# Side-chain changes in a minibinder against a thioesterase domain-containing protein

Target, a thioesterase domain-containing protein from Pseudomonadota: MNPQQMTGLEIMQAFAAGHFPKPGIAKTMPMEVETVEANRVVFAVTADERHTNPLGGVHGGFAATVLDSVTGCATHTALGAGESYGTIELNVKMSKAIPFNRTLRAEGKVINVSSRLVISEGSIRDADGTLYAYGTATCMILR

Starting minibinder, 65 residues: SNLRPLTPKEREWYEDMVQIEERGLAELDADIADPKTPDQERRFSKIVRPQVIEKIRNLKERLAQ

Modelled complex:
Amino acid sequence: MNPQQMTGLEIMQAFAAGHFPKPGIAKTMPMEVETVEANRVVFAVTADERHTNPLGGVHGGFAATVLDSVTGCATHTALGAGESYGTIELNVKMSKAIPFNRTLRAEGKVINVSSRLVISEGSIRDADGTLYAYGTATCMILR
Amino acid sequence: SNLRPLTPKEREWYEDMVQIEERGLAELDADIADPKTPDQERRFSKIVRPQVIEKIRNLKERLAQ
């Protein structure tokens, strides 16, 4: 497999199939790829004791990291072969405290693709659809 | 370094990513230098450029192990 000849969607699907090295962030922030399709990804995510903030709750950085990952990965699915991207802006809104040791679903979706920019949104929800966090990202395409 | 050695498959991935990111860096440098680049696009390129430089450095460090 050669990333330079693969579309971003093909690369992300290959990650989901276990064909490429896992990034270190997936080991420290438990995230497993559940769905990869054009303009959309879903991860199963679970906060654990390592993510405890000084006051005993799940650190807000867990949600921010998850939203960065799903918006970045969704952006990646919209890219052509040999293209890369960099995130210019990530906005995160916290809606509900993330529980420990419960699997949530994080969804990333491409909202808009221009010649140089991709705008994506992300959400973290439980099985009942309750929103825990929401975010948007602007990414610059590198050709 | 405390990281394990890359497998051959992992090494190939890192080498390809370096090439991809180096092309991206060249594009950013050209955009920044070109007086015809729109101001907002130049500003975004300046934001992304240090991210790409650091990505390349990290990838090459890993490959050197």

The site spanned the target's N-terminal region, including Pro3, Gln4 and the His19–Pro21 loop, and a strand surface bearing Ile88, Leu117, Met140 and Leu142, bordered by Arg116 and Arg143. Binder helix 1 reached both regions, while helix 2 lay against the strands. All structures and binding effects described here were computed, and none was measured.

## Polar contacts and the N-terminal patch

The first design carried p.Gln51Asn in helix 2, where glutamine had hydrogen-bonded to the backbone of target Thr87. It was a poorer predicted binder than the start. No reliable pose emerged, perhaps because the shorter amide could not reach that backbone.

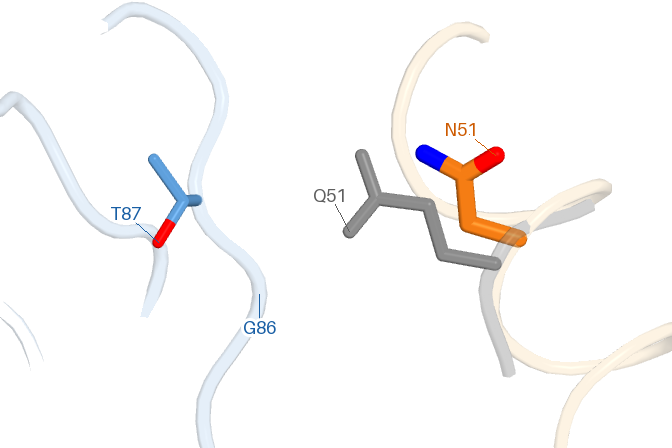
Substitution p.Gln51Asn, with the old side chain gray, the new one orange, and target Gly86 and Thr87 blue. Only one of the repeated predictions is pictured each time, with dashes for its possible hydrogen bonds; a bond that most other predictions lack is treated as absent in the text.

In helix 1, p.Trp13Tyr replaced an indole resting against target Pro3, Ile11, Phe15 and Phe20. This design was inferior by the score. Tyrosine exchanged Ile11 for Pro21, and binder Arg23 lost its hydrogen bond to target Gln4. The phenol may have fitted this hydrophobic patch less well.

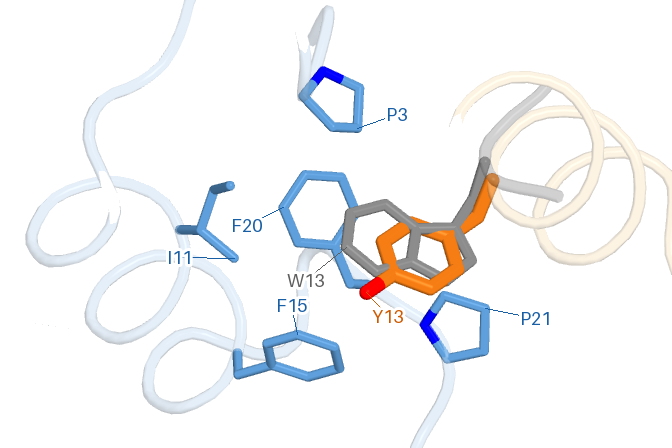
Substitution p.Trp13Tyr with target Pro3, Ile11, Phe15, Phe20 and Pro21.

Substitution p.Glu27Ala removed a side chain that lay against target Arg143 and hydrogen-bonded to its backbone. The result was a far poorer predicted binder, leaving the start as the working design. The variant could not be placed confidently; alanine was probably too short to maintain the contact.

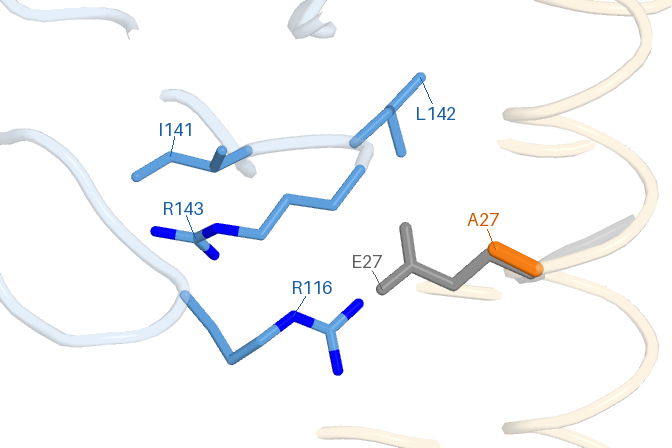
Substitution p.Glu27Ala, overlaid on the earlier pose, with target Arg116, Leu142 and Arg143.

## Helix 1 along the target's N-terminal region

Binder Asp16 touched target Pro3 and hydrogen-bonded to Gln4 before the substitution p.Asp16Gly. Superior by the score, this variant became the working design. Glycine only grazed target Asn2, Pro3 and Gln4, but binder Met17 reached Pro3, and binder Arg23 traded its bond to Gln4 for one to the target's Arg143 backbone. Removing the side chain may have let the helix settle differently.

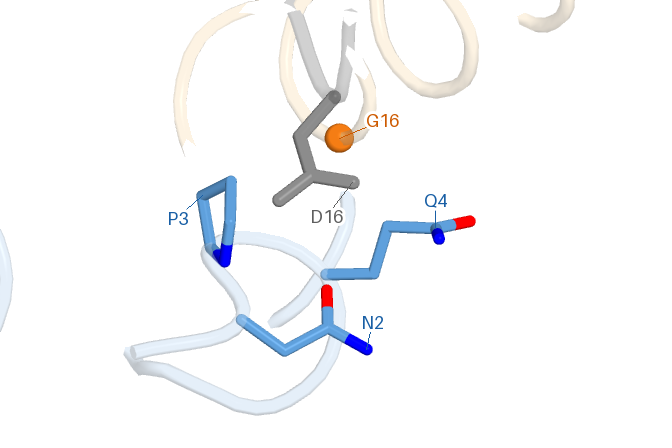
Substitution p.Asp16Gly with target Asn2, Pro3 and Gln4.

Next, p.Met17Phe altered the methionine now touching target Pro3. The design was about level by the score and was not kept. Phenylalanine added target Ile11 and Phe15, and binder Trp13 gained target Ala14, but binder Arg23 lost its bond to the target's Gly82 backbone. These changes possibly cancelled out.

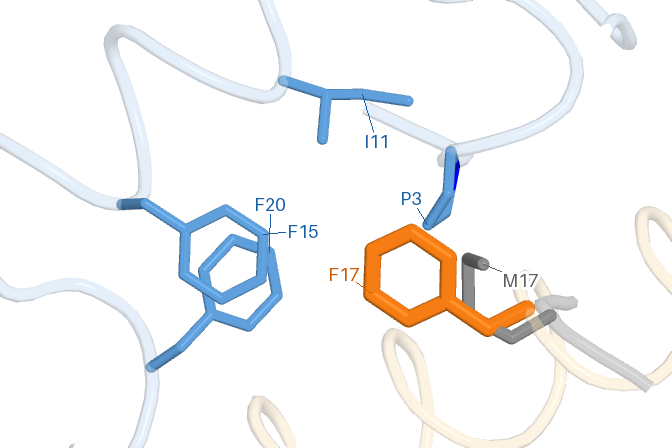
Substitution p.Met17Phe with target Pro3, Ile11, Phe15 and Phe20.

Substitution p.Trp13Met replaced the ring then contacting target Met1, Pro3, Met6, Ile11 and Phe20. It gave a better predicted binder and was carried forward. Methionine lay against target Pro3, Met6, His19 and Phe20; binder Leu6 gained target Pro21, and binder Glu10 and Tyr14 gained Phe20. A flexible chain may have let the target loop approach, outweighing the loss of binder Met17 and Ile20 packing on Pro3 and of binder Arg23's bond to target Gly82.

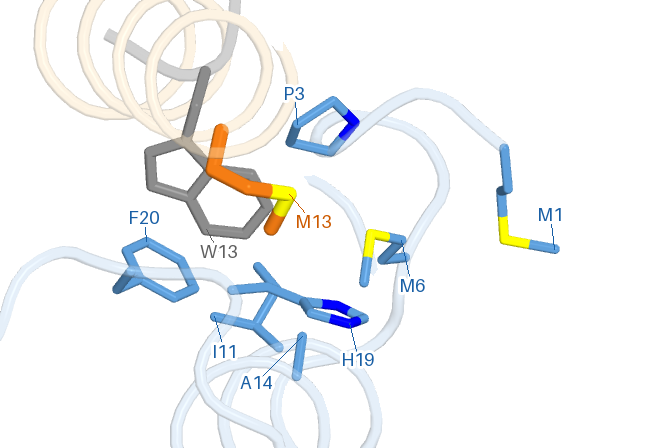
Substitution p.Trp13Met with target Met1, Pro3, Met6, Ile11, His19 and Phe20.

In p.Met13Trp/p.Met17Ala/p.Glu21Asn, tryptophan returned to that patch alongside changes to binder Met17, which contacted target Ile11 and Phe20, and binder Glu21, which skimmed target Ser84. The combination was far inferior by the score. Tryptophan packed broadly, but alanine scarcely reached Pro3, asparagine had no steady partner, and binder Leu6, Lys9 and Glu10 lost packing on the target loop. No single substitution could be blamed.

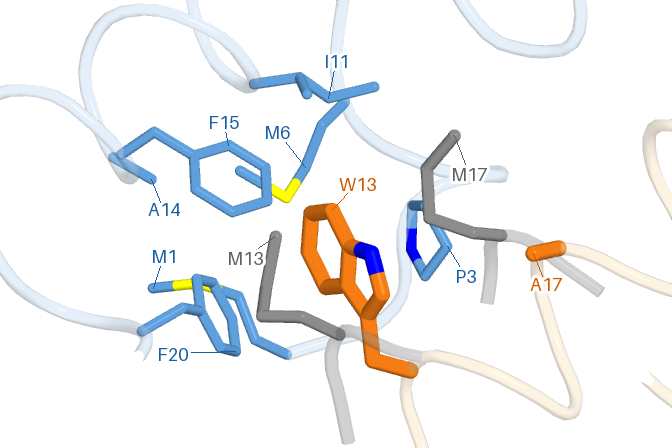
Substitutions p.Met13Trp/p.Met17Ala with target Pro3, Met6, Ile11, Phe15 and Phe20.

With binder Met13 in place, p.Met17Phe was tried again, now replacing contacts with target Ile11 and Phe20. This time it produced a poorer predicted binder. The ring met target Pro3 and Ile11, while binder Leu6, Glu10 and Met13 each lost a loop contact. Its bulk may have disturbed an arrangement that the earlier Trp13 design lacked.

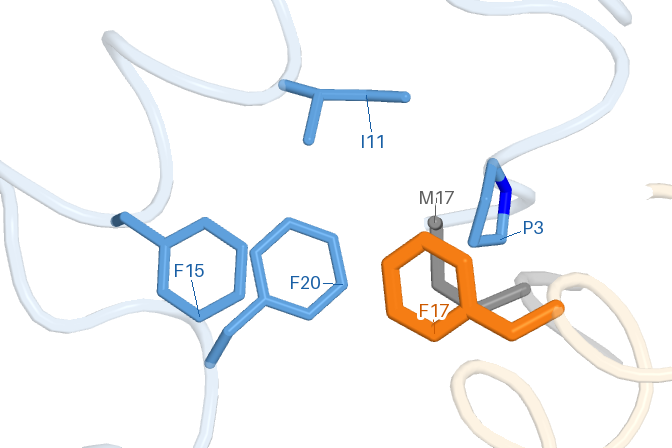
Substitution p.Met17Phe beside target Pro3, Ile11, Phe15 and Phe20.

## The edges of the site

Substitution p.Glu27Gln neutralized a residue that touched target Leu142 and Arg143 and bonded to the latter's backbone. Predicted binding was essentially unchanged, and glutamate stayed. Glutamine retained only the packing against Arg143. Taken with the alanine result, this suggested that side-chain length mattered more than charge or the hydrogen bond.

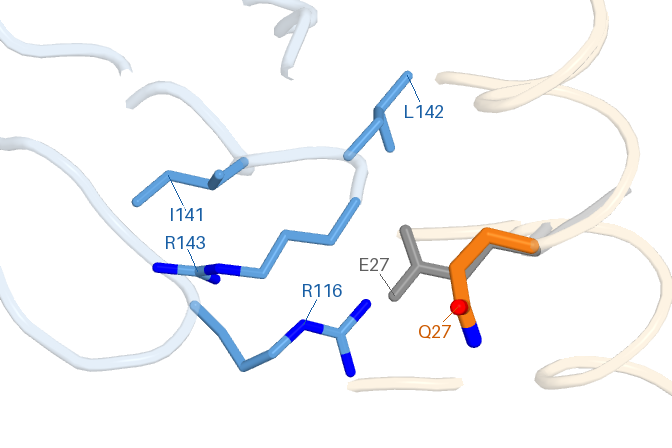
Substitution p.Glu27Gln with target Arg116, Ile141, Leu142 and Arg143.

In the binder's opening loop, p.Leu6Tyr replaced a leucine resting on target Pro21. A far poorer predicted binder resulted. Tyrosine found no stable contact, binder Glu10 left target Phe20, and binder Met13 left target Met6 and His19. The larger ring probably could not occupy leucine's place.

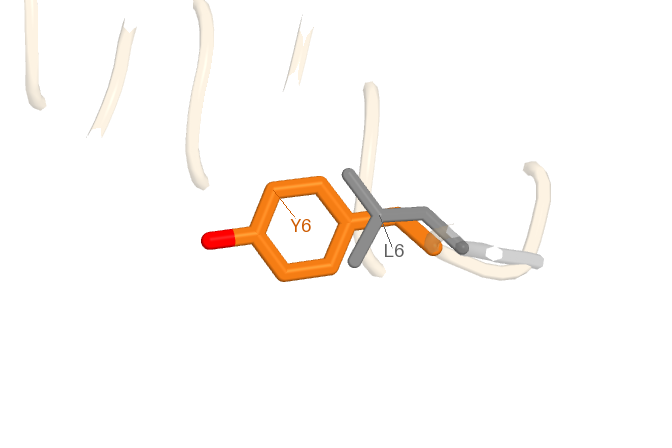
Substitution p.Leu6Tyr, with the old binder overlaid on the new pose and no target residue near enough to draw.

## Across both helices

Design p.Met13Tyr/p.Gly24Arg/p.Phe44Asp changed the methionine on the target's N-terminal patch, a glycine grazing target Ser84 and Leu142, and a phenylalanine covering target Ile88, Leu117 and Met140. It was far inferior by the score and had no dependable pose. A poorly fitting ring, crowding by arginine and a charge on hydrophobic strands were all plausible causes, but could not be separated.

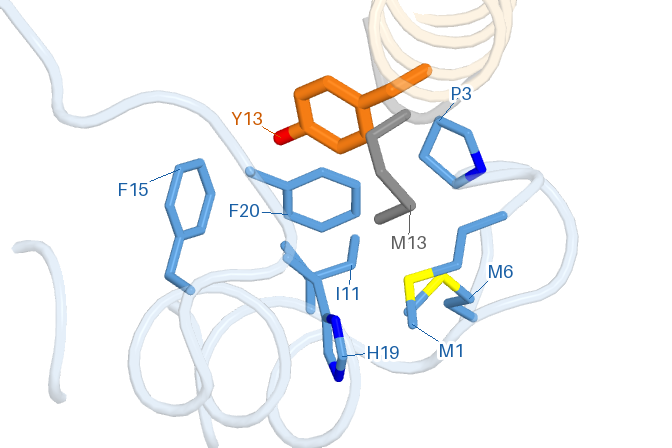
Substitution p.Met13Tyr with target Pro3, Met6, His19 and Phe20.

Of the residues replaced in p.Gln19Pro/p.Ala30Gly/p.Gln40Glu, only binder Gln19 had a steady partner, packing against and hydrogen-bonding to target Gln4. The variant proved superior by the score and became the working design. Proline kept the packing without the bond; binder Ile20 regained target Pro3, and binder Met17 lost target Ile11. These contacts did not explain the gain, particularly as proline and glycine usually destabilize helices, and no substitution was tested alone.

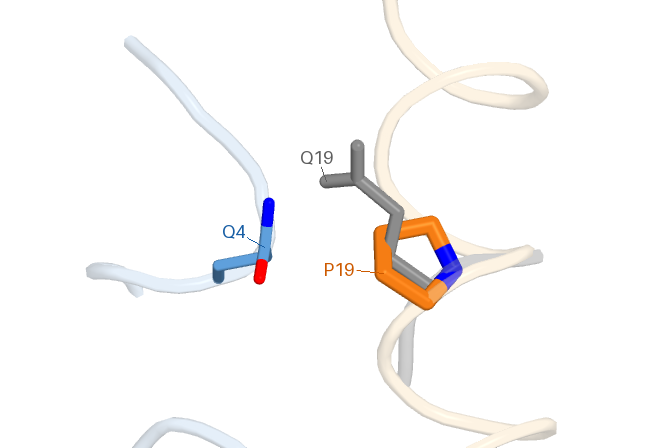
Substitution p.Gln19Pro with target Gln4.

Substitution p.Phe44Trp enlarged the ring over target Ile88, Leu117 and Met140. The score hardly distinguished it from the working design, so phenylalanine remained. Tryptophan kept the same partners, while binder Leu28 gained Met140 and binder Arg23 lost packing on target Gly82. Either aromatic apparently covered this surface adequately.

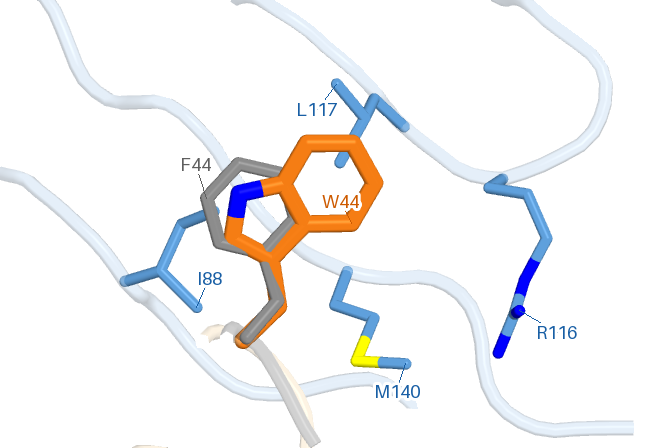
Substitution p.Phe44Trp with target Ile88, Arg116, Leu117 and Met140.

Three small residues grew in p.Gly16Ala/p.Gly24Arg/p.Ser45Met. They had lightly touched target Pro3 and Gln4, Ser84 and Leu142, and Arg116 and Met140, respectively. The design was a far poorer predicted binder. Its pose was uncertain, possibly because these positions lacked room. Both designs containing binder Arg24 fared badly, but neither isolated it.

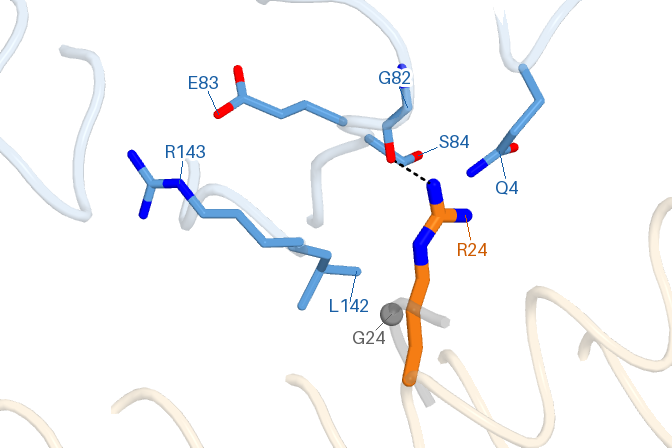
Substitution p.Gly24Arg with target Gly82, Glu83, Ser84, Leu142 and Arg143.

## Charged residues at the rim

Substitution p.Lys9Met replaced a lysine lying against target His19. It was inferior by the score. Methionine touched target Met1, His19 and Phe20, and binder Arg4 and Thr7 reached target Pro21. However, binder Leu6, Glu10 and Met13 lost target Pro21, Phe20 and Met6, respectively, so the new packing may have displaced more useful contacts.

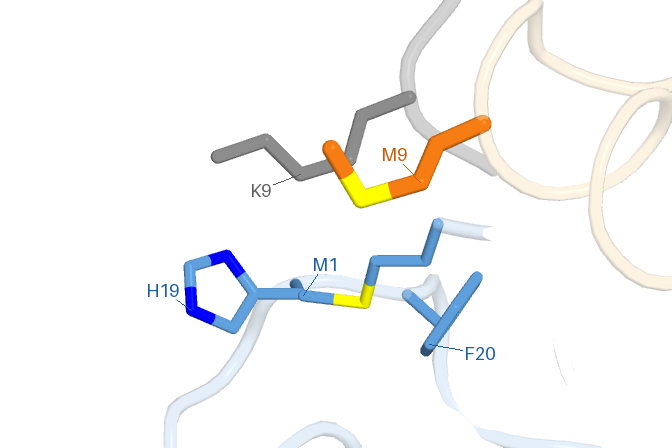
Substitution p.Lys9Met with target Met1, His19 and Phe20.

In helix 2, p.Glu41Lys reversed the charge of a residue salt-bridged to target Arg116. The variant was a poorer predicted binder. Lysine sat near the arginine, probably turning attraction into repulsion.

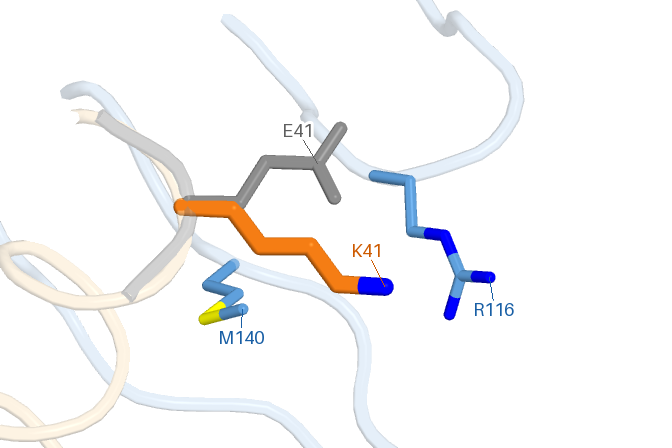
Substitution p.Glu41Lys with target Arg116 and Met140.

## The whole interface

The best design carried p.Trp13Met/p.Asp16Gly/p.Gln19Pro/p.Ala30Gly/p.Gln40Glu. It was a far better predicted binder than the start, with a confidently modelled interface.

Final sequence: SNLRPLTPKEREMYEGMVPIEERGLAELDGDIADPKTPDEERRFSKIVRPQVIEKIRNLKERLAQ

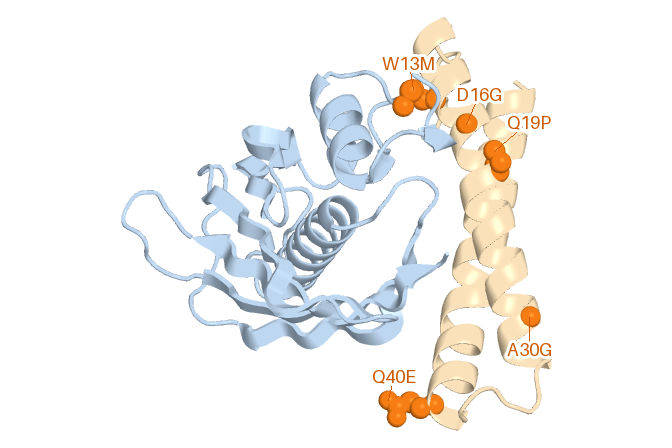
The final complex, with the target pale blue, the binder pale orange and side chains differing from the start as orange spheres.

Against the target's N-terminal region, the predictions favored a binder with flexible methionines at 13 and 17, glycine at 16, and Leu6 and Lys9 on the target's His19–Pro21 loop. Along the strands, they favored an aromatic at binder position 44, a long polar side chain at 27 and glutamine's reach at 51. Binder Asp31 and Glu41 paired with target Arg116, and binder Leu28, Ile47 and Val48 added hydrophobic packing, although of these only Glu41 was varied.

The predictions disfavored aromatics at binder positions 6 and 13, and at 17 once Met13 was present, as well as shorter side chains at 27 or 51 and a positive charge at 41. Less certainly, they argued against added bulk at 16, 24 or 45, which was tested only in combinations.